Q: The target is a flowering-plant protein containing a peptidase S9 prolyl oligopeptidase catalytic domain, and the binder is an antibody Fv, numbered sequentially along each chain.

Target sequence: MGIFLGMQAPETFVAAAARNPVCNLQLMVGTTDIPDWCFLEVYGKEGKNCFTESPLADTLTQFYQKSPISHISKVKTPTLFLLGAKDLRVPVSNGLQYARALKERGVDTKIIVFPEDIHGLDKPQSDFESFLNIGVWFKKYMSK

Starting antibody: VH: QVQLQESGPGLVKPSQTLSLTCSFSGFSSPLSELSAGWIRQPSGKGLEWLAYIDPDDDTKYNPSLKSRLTISKDTSKNQVSLKITSVTAADTAVYFCARLMGLVFIYWGQGTLVTVSS VL: DIQMTQSTSSLSASVGDRVTITCRASQRINHRIAWYQQKPGKAVKLLIYYEFTFISGVPSRFSGSGSGTDYTLTISSLQQEDFATYFCQQYNKLPLTFGQGTKLEIK

Predicted starting complex, target first:
Amino acid sequence: MGIFLGMQAPETFVAAAARNPVCNLQLMVGTTDIPDWCFLEVYGKEGKNCFTESPLADTLTQFYQKSPISHISKVKTPTLFLLGAKDLRVPVSNGLQYARALKERGVDTKIIVFPEDIHGLDKPQSDFESFLNIGVWFKKYMSK
Amino acid sequence: QVQLQESGPGLVKPSQTLSLTCSFSGFSSPLSELSAGWIRQPSGKGLEWLAYIDPDDDTKYNPSLKSRLTISKDTSKNQVSLKITSVTAADTAVYFCARLMGLVFIYWGQGTLVTVSS
Amino acid sequence: DIQMTQSTSSLSASVGDRVTITCRASQRINHRIAWYQQKPGKAVKLLIYYEFTFISGVPSRFSGSGSGTDYTLTISSLQQEDFATYFCQQYNKLPLTFGQGTKLEIK
Repeated sequence: MGIFLGMQAPETFVAAAARNPVCNLQLMVGTTDIPDWCFLEVYGKEGKNCFTESPLADTLTQFYQKSPISHISKVKTPTLFLLGAKDLRVPVSNGLQYARALKERGVDTKIIVFPEDIHGLDKPQSDFESFLNIGVWFKKYMSK
Repeated sequence: QVQLQESGPGLVKPSQTLSLTCSFSGFSSPLSELSAGWIRQPSGKGLEWLAYIDPDDDTKYNPSLKSRLTISKDTSKNQVSLKITSVTAADTAVYFCARLMGLVFIYWGQGTLVTVSS
Repeated sequence: DIQMTQSTSSLSASVGDRVTITCRASQRINHRIAWYQQKPGKAVKLLIYYEFTFISGVPSRFSGSGSGTDYTLTISSLQQEDFATYFCQQYNKLPLTFGQGTKLEIK
């Protein structure tokens, strides 16, 4: 579970938080320790039959089109990003690129980088800090 | 618990070579995978970047001191070193080692004072 | 070389105050700015980089903003432990350069 949503009313999200999110499969497939998963995510079971270390341009286009970043113009929700700098599963560049793109579009955005954490953010101090910061972020927007 | 610790001579005479060493400990990655650098601060003044070395041993130097600086890494000892040749009183400062993440200094040592005096 | 200027060298404030520290670059730095906290006898601490990216452990009362050449660090409700010297640094181009520092003092 990498995304938390704060609701103020039914069907209304006023804030979001994401832990090491997958944001750009085109970027991820060349940098992750599980590139075959990227193929499975885009193509389902057939992905393991077409897996290659050197995706063609058409394949990379499909990766982009299936990625959250391809729909970024529709995102208006203030979003907190919690990123492990040592994440080899979903490399930190995914969250960094997406968050910076949101900020560029005028969406309220904050990034917290955990320099010694991997994908789980499971060091006790990091897990506790993540929990507190998600609470603070949601409190900031839910009382408006 | 991550730690960087500078070690230096304290006092150096003009025209000599200043040698500094920084020991890395507590990091989850070995020094061979980390970028490291040096920054100095003269008394009551701002910070001046000196050099950094990246994981593949590429080096970058502040051009204002470039011919006088050598940064090196000994991964077997988890140490990064800086040498400054032909020192003058202008080289008197607190010297910090730091780990880089990209081009920012994410962890710093406590600093070691080096005084250049005849 | 990109020159970083912190026009205020010293700033006095009380616990609970909202404090803003400014930094101006001699040319556009494309959000490639970092903020550091320095206390006597302590290691320098990175707070924020890329304007709004925080290192874990940094209190939520710290925030960064700015664009182009003008950037700020804000502390929304000053605490006793926040009295320190604050430096900005650009990393848009080599050489890496720092501002002169802004010392935040008890009023």

Where is the site?

A: It centers on a target strand running from Thr109 to Phe114. Nearby helices supply Leu96, Ala99, Arg100, Lys103 and Glu129, and loops supply Ala85, Lys86, Pro115 and Glu116. All structures and binding outcomes here are computed predictions, not measurements.

Q: What does light-chain Phe54Leu, in CDR-L2, do?

A: Predicted binding is much weaker. In the parent sequence, meaning the best design so far, Phe54 rests against target Lys110, and its backbone hydrogen-bonds to the backbone of target Ile111 and Val113. With leucine there is no reliable placement of the antibody, so contacts cannot explain the loss. The change is dropped.

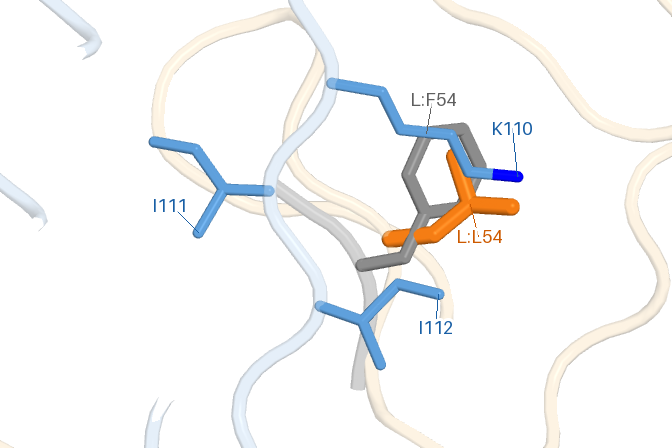
Light-chain Phe54Leu laid onto the parent's pose, with the old side chain gray, the new one orange, and target Lys110, Ile111 and Ile112 blue. Dashes in these pictures mark polar contacts in a single prediction; the discussion ignores those that don't recur across predictions.

Q: What about light-chain Tyr49Gln, in the framework just before that loop?

A: It is predicted to weaken binding, so tyrosine stays. Tyr49 only grazes target Arg100 and Val113, and the glutamine design has no dependable modelled complex. Such light contact hardly explains the result, though the ring may help support the neighboring loop.

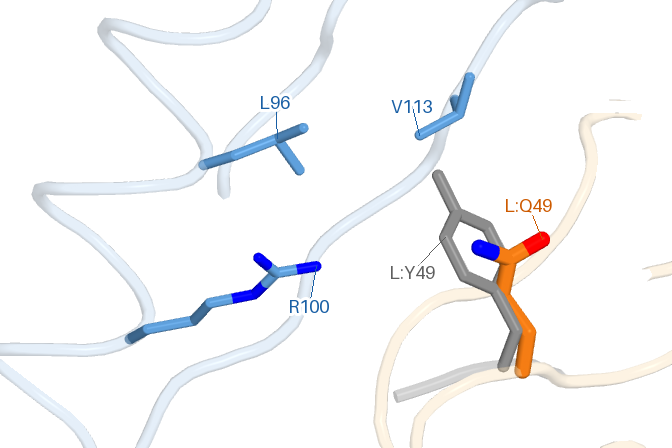
Light-chain Tyr49Gln beside target Leu96, Arg100 and Val113.

Q: And heavy-chain Met101Phe, in CDR-H3?

A: The predicted effect is negative, and the parent sequence stands. Methionine just brushes target Ala85, while with phenylalanine the antibody's position is uncertain. A rigid ring may fit poorly where a flexible side chain can adapt.

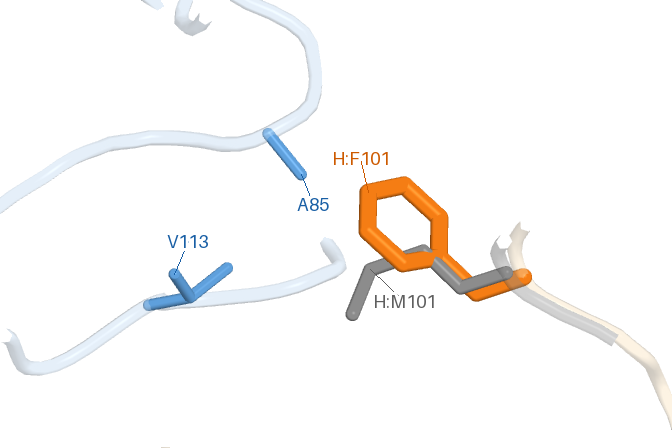
Heavy-chain Met101Phe near target Ala85 and Val113.

Q: How does light-chain Phe54Ile fare?

A: Predicted binding is stronger, and this design becomes the parent sequence. Isoleucine keeps the packing against target Lys110 and the backbone pairing with Ile111 and Val113. Elsewhere, heavy-chain Tyr107 gains a hydrogen bond to target Glu116, light-chain Glu51 forms a salt bridge with target Lys103, and light-chain Thr53 meets target Val113. Unlike leucine and phenylalanine, isoleucine branches at its beta carbon, which may favor the extended backbone needed to pair with a strand.

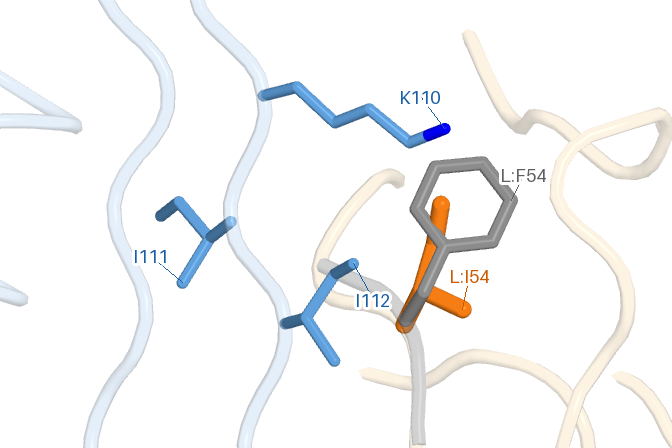
Light-chain Phe54Ile alongside target Lys110, Ile111 and Ile112.

Q: What happens with light-chain Phe52Val and Ile54Val together?

A: The pair is predicted to be very damaging and is not kept. In the parent sequence, Phe52 lies against target Arg100, Lys103, Thr109 and Ile111, spanning helix and strand, while Ile54 pairs with the strand. The new design yields no trustworthy complex. Shrinking these side chains probably removes packing, but their effects cannot be separated.

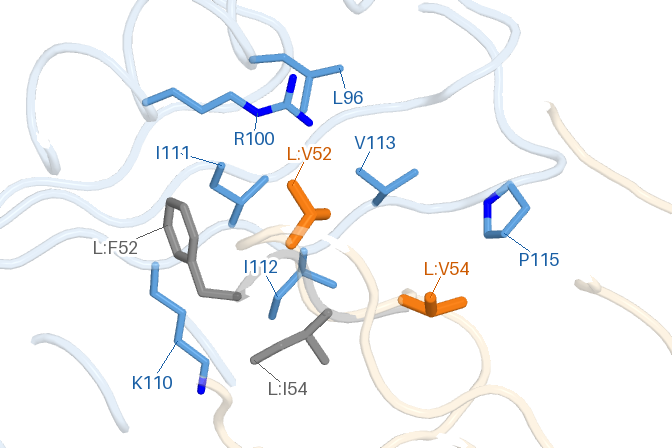
Light-chain Phe52Val and Ile54Val laid onto the parent's pose, with target Leu96, Arg100, Lys110, Ile111, Ile112, Val113 and Pro115.

Q: And light-chain Phe52Leu alone?

A: It is predicted to weaken binding greatly, so Phe52 remains. The antibody can no longer be placed with confidence. Since leucine is also hydrophobic, the likely lesson is that reaching across helix and strand takes the broad, flat surface of a ring.

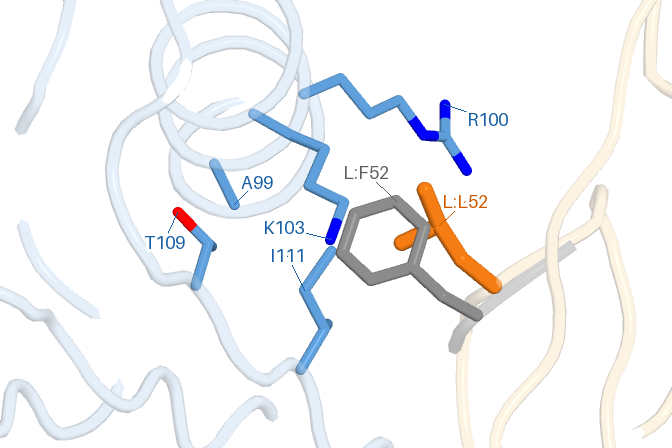
Light-chain Phe52Leu among target Ala99, Arg100, Lys103, Thr109 and Ile111.

Q: What is the effect of heavy-chain Arg99Tyr, in CDR-H3?

A: Predicted binding is weaker. Arginine forms a salt bridge with target Glu116, although it sits near the like charge of target Lys86. Tyrosine loses the bridge and only skims Lys86. Heavy-chain Val2 comes to rest against Glu116, but heavy-chain Tyr107 loses its hydrogen bond there. The polar contacts seem to be worth more than relief from repulsion, and arginine is retained.

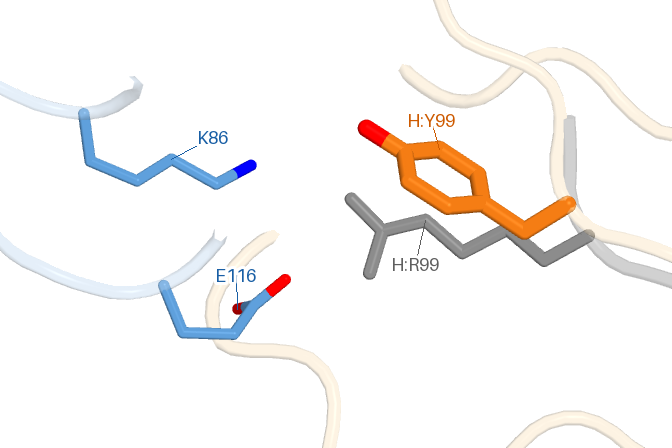
Heavy-chain Arg99Tyr with target Lys86 and Glu116.

Q: What about light-chain Thr53Val in CDR-L2, combined with Lys93Ser in CDR-L3?

A: Together they are predicted to be advantageous, and both enter the parent sequence. Valine keeps threonine's contacts with target Ile111 and Val113 and adds Leu96. Target Arg100 also gains packing from light-chain His31, a backbone hydrogen bond from light-chain Tyr50 and a salt bridge from light-chain Glu51. Position 93 has no lasting contact with the target as either lysine or serine. Trading threonine's hydroxyl for a methyl plausibly suits this hydrophobic patch, but neither change is seen alone, so the credit belongs to the pair.

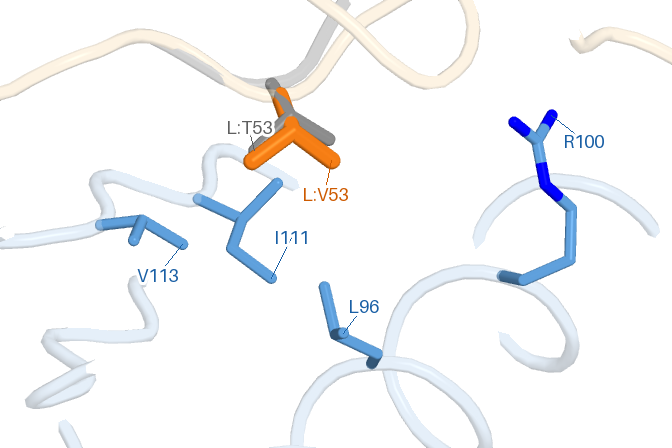
Light-chain Thr53Val with target Leu96, Arg100, Ile111 and Val113.

Q: How does light-chain Glu51Tyr, in CDR-L2, compare with that parent?

A: Its predicted effect is negative, so glutamate stays. Salt bridges with target Arg100 and Lys103 give way to simple packing against Lys103. Light-chain His31 also loses its packing against Arg100, light-chain Tyr50 its backbone hydrogen bond there, and light-chain Phe52 its contact with target Ala99. The negative charge appears to hold this region against the helix.

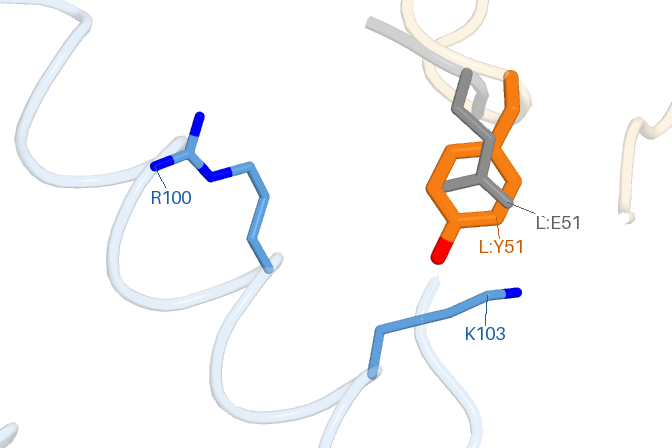
Light-chain Glu51Tyr facing target Arg100 and Lys103.

Q: And light-chain Glu51Trp with Ile55Trp?

A: Predicted binding is far weaker, and neither change is carried forward. The design removes the charge that pairs with target Arg100 and Lys103 and enlarges the side chain that sits against target Pro115. No convincing arrangement of the complex emerges. Lost charge, added bulk or both could be responsible.

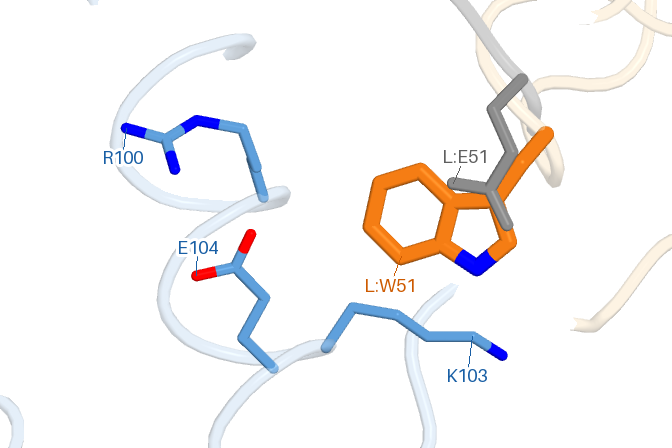
Light-chain Glu51Trp near target Arg100, Lys103 and Glu104.

Q: What does heavy-chain Leu34Arg, in CDR-H1, do?

A: It is predicted to strengthen binding and joins the parent sequence. Leucine has no consistent contact with the target, whereas arginine makes a salt bridge with target Glu116 and a hydrogen bond to the backbone of target Pro115. It lies near the like charge of target Lys86, but heavy-chain Glu33 gains a salt bridge to that lysine, which may compensate. Heavy-chain Ser29 gives up its hydrogen bond to Lys86, and heavy-chain Arg99 its bridge to Glu116, so the gain seems to come from a rearranged polar network.

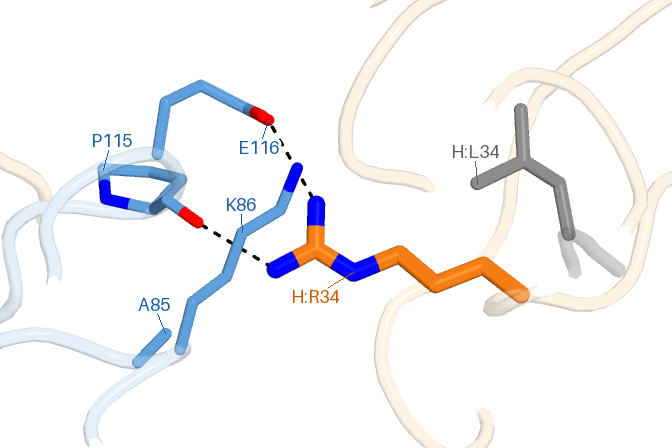
Heavy-chain Leu34Arg with target Ala85, Lys86, Pro115 and Glu116.

Q: What about light-chain Glu51Thr?

A: The predicted effect is strongly negative, and the parent sequence is unchanged. Threonine makes no sustained contact in place of the salt bridges to target Arg100 and Lys103. Arg100 also loses its hydrogen bond and packing with light-chain His31 and its backbone hydrogen bond with light-chain Tyr50. As with tyrosine, the missing charge is a likely cause, and threonine seems too short even to offer packing.

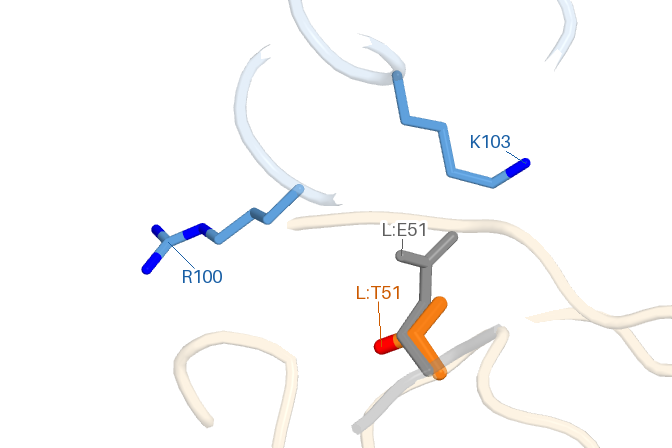
Light-chain Glu51Thr opposite target Arg100 and Lys103.

Q: How do light-chain Val53Met and Ile55Tyr fare together?

A: They are predicted to be highly damaging and are set aside. In the parent sequence, Val53 nestles against target Leu96, Ile111 and Val113, and Ile55 against target Pro115. The new design's placement is too uncertain to show contacts. Larger side chains may disrupt the adjacent backbone pairing, though either change could account for the loss.

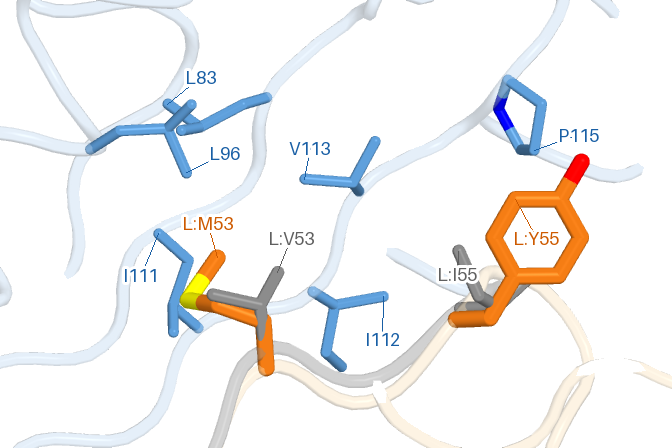
Light-chain Val53Met and Ile55Tyr laid onto the parent's pose, with target Leu83, Leu96, Ile111, Ile112, Val113 and Pro115.

Q: And heavy-chain Arg34Lys?

A: Predicted binding is weaker, so arginine stays. Lysine keeps the charge but holds neither target Glu116 nor the Pro115 backbone. Heavy-chain Glu33 loses its salt bridge with target Lys86, although heavy-chain Ser29 regains its hydrogen bond there and heavy-chain Arg99 no longer lies close to that like charge. Arginine's longer reach and forked hydrogen-bonding group probably matter beyond charge alone.

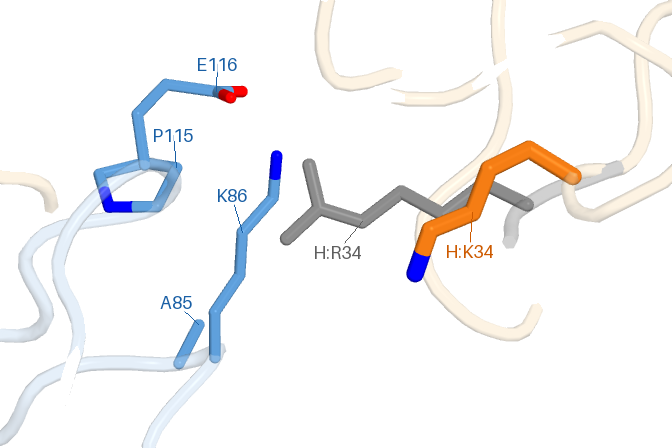
Heavy-chain Arg34Lys with target Ala85, Lys86, Pro115 and Glu116.

Q: Which design is best overall?

A: The one carrying light-chain Thr53Val, Phe54Ile and Lys93Ser with heavy-chain Leu34Arg. Its predicted binding is much stronger than the starting antibody's, and its interface is modelled with confidence.

Its sequence: VH: QVQLQESGPGLVKPSQTLSLTCSFSGFSSPLSERSAGWIRQPSGKGLEWLAYIDPDDDTKYNPSLKSRLTISKDTSKNQVSLKITSVTAADTAVYFCARLMGLVFIYWGQGTLVTVSS VL: DIQMTQSTSSLSASVGDRVTITCRASQRINHRIAWYQQKPGKAVKLLIYYEFVIISGVPSRFSGSGSGTDYTLTISSLQQEDFATYFCQQYNSLPLTFGQGTKLEIK

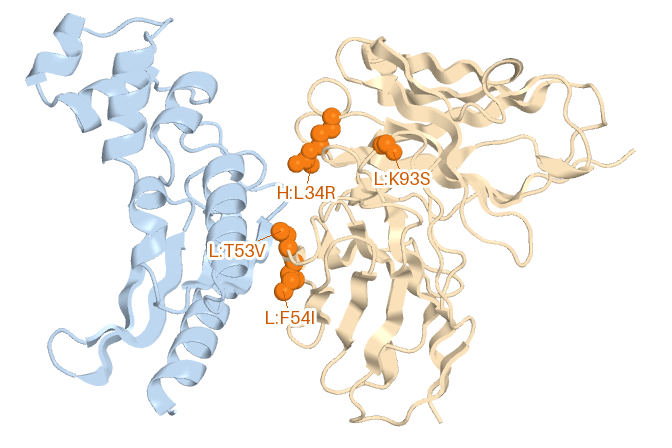
The whole final complex, with the target pale blue, the binder pale orange and the side chains that differ from the start as orange spheres.

Q: What does this target want from a binder?

A: The predictions favor a CDR-L2 that pairs with the target strand through the backbones of light-chain Ile54 and Ser56. On the light chain, they prefer isoleucine at 54, an aromatic ring at 52 spanning helix and strand, and glutamate at 51 facing target Arg100 and Lys103. Compact hydrophobic residues appear to suit 53 and 55, though that evidence comes only from paired changes. On the heavy chain, they favor arginine at 34 to engage target Pro115 and Glu116, with Glu33 beside it to meet target Lys86.

They argue against leucine at light-chain 52 or 54, removing the charge at 51, and combinations that add bulk at 53 and 55. They also favor keeping light-chain Tyr49 and heavy-chain Arg99 and Met101, and avoiding lysine as a stand-in for arginine at heavy-chain 34.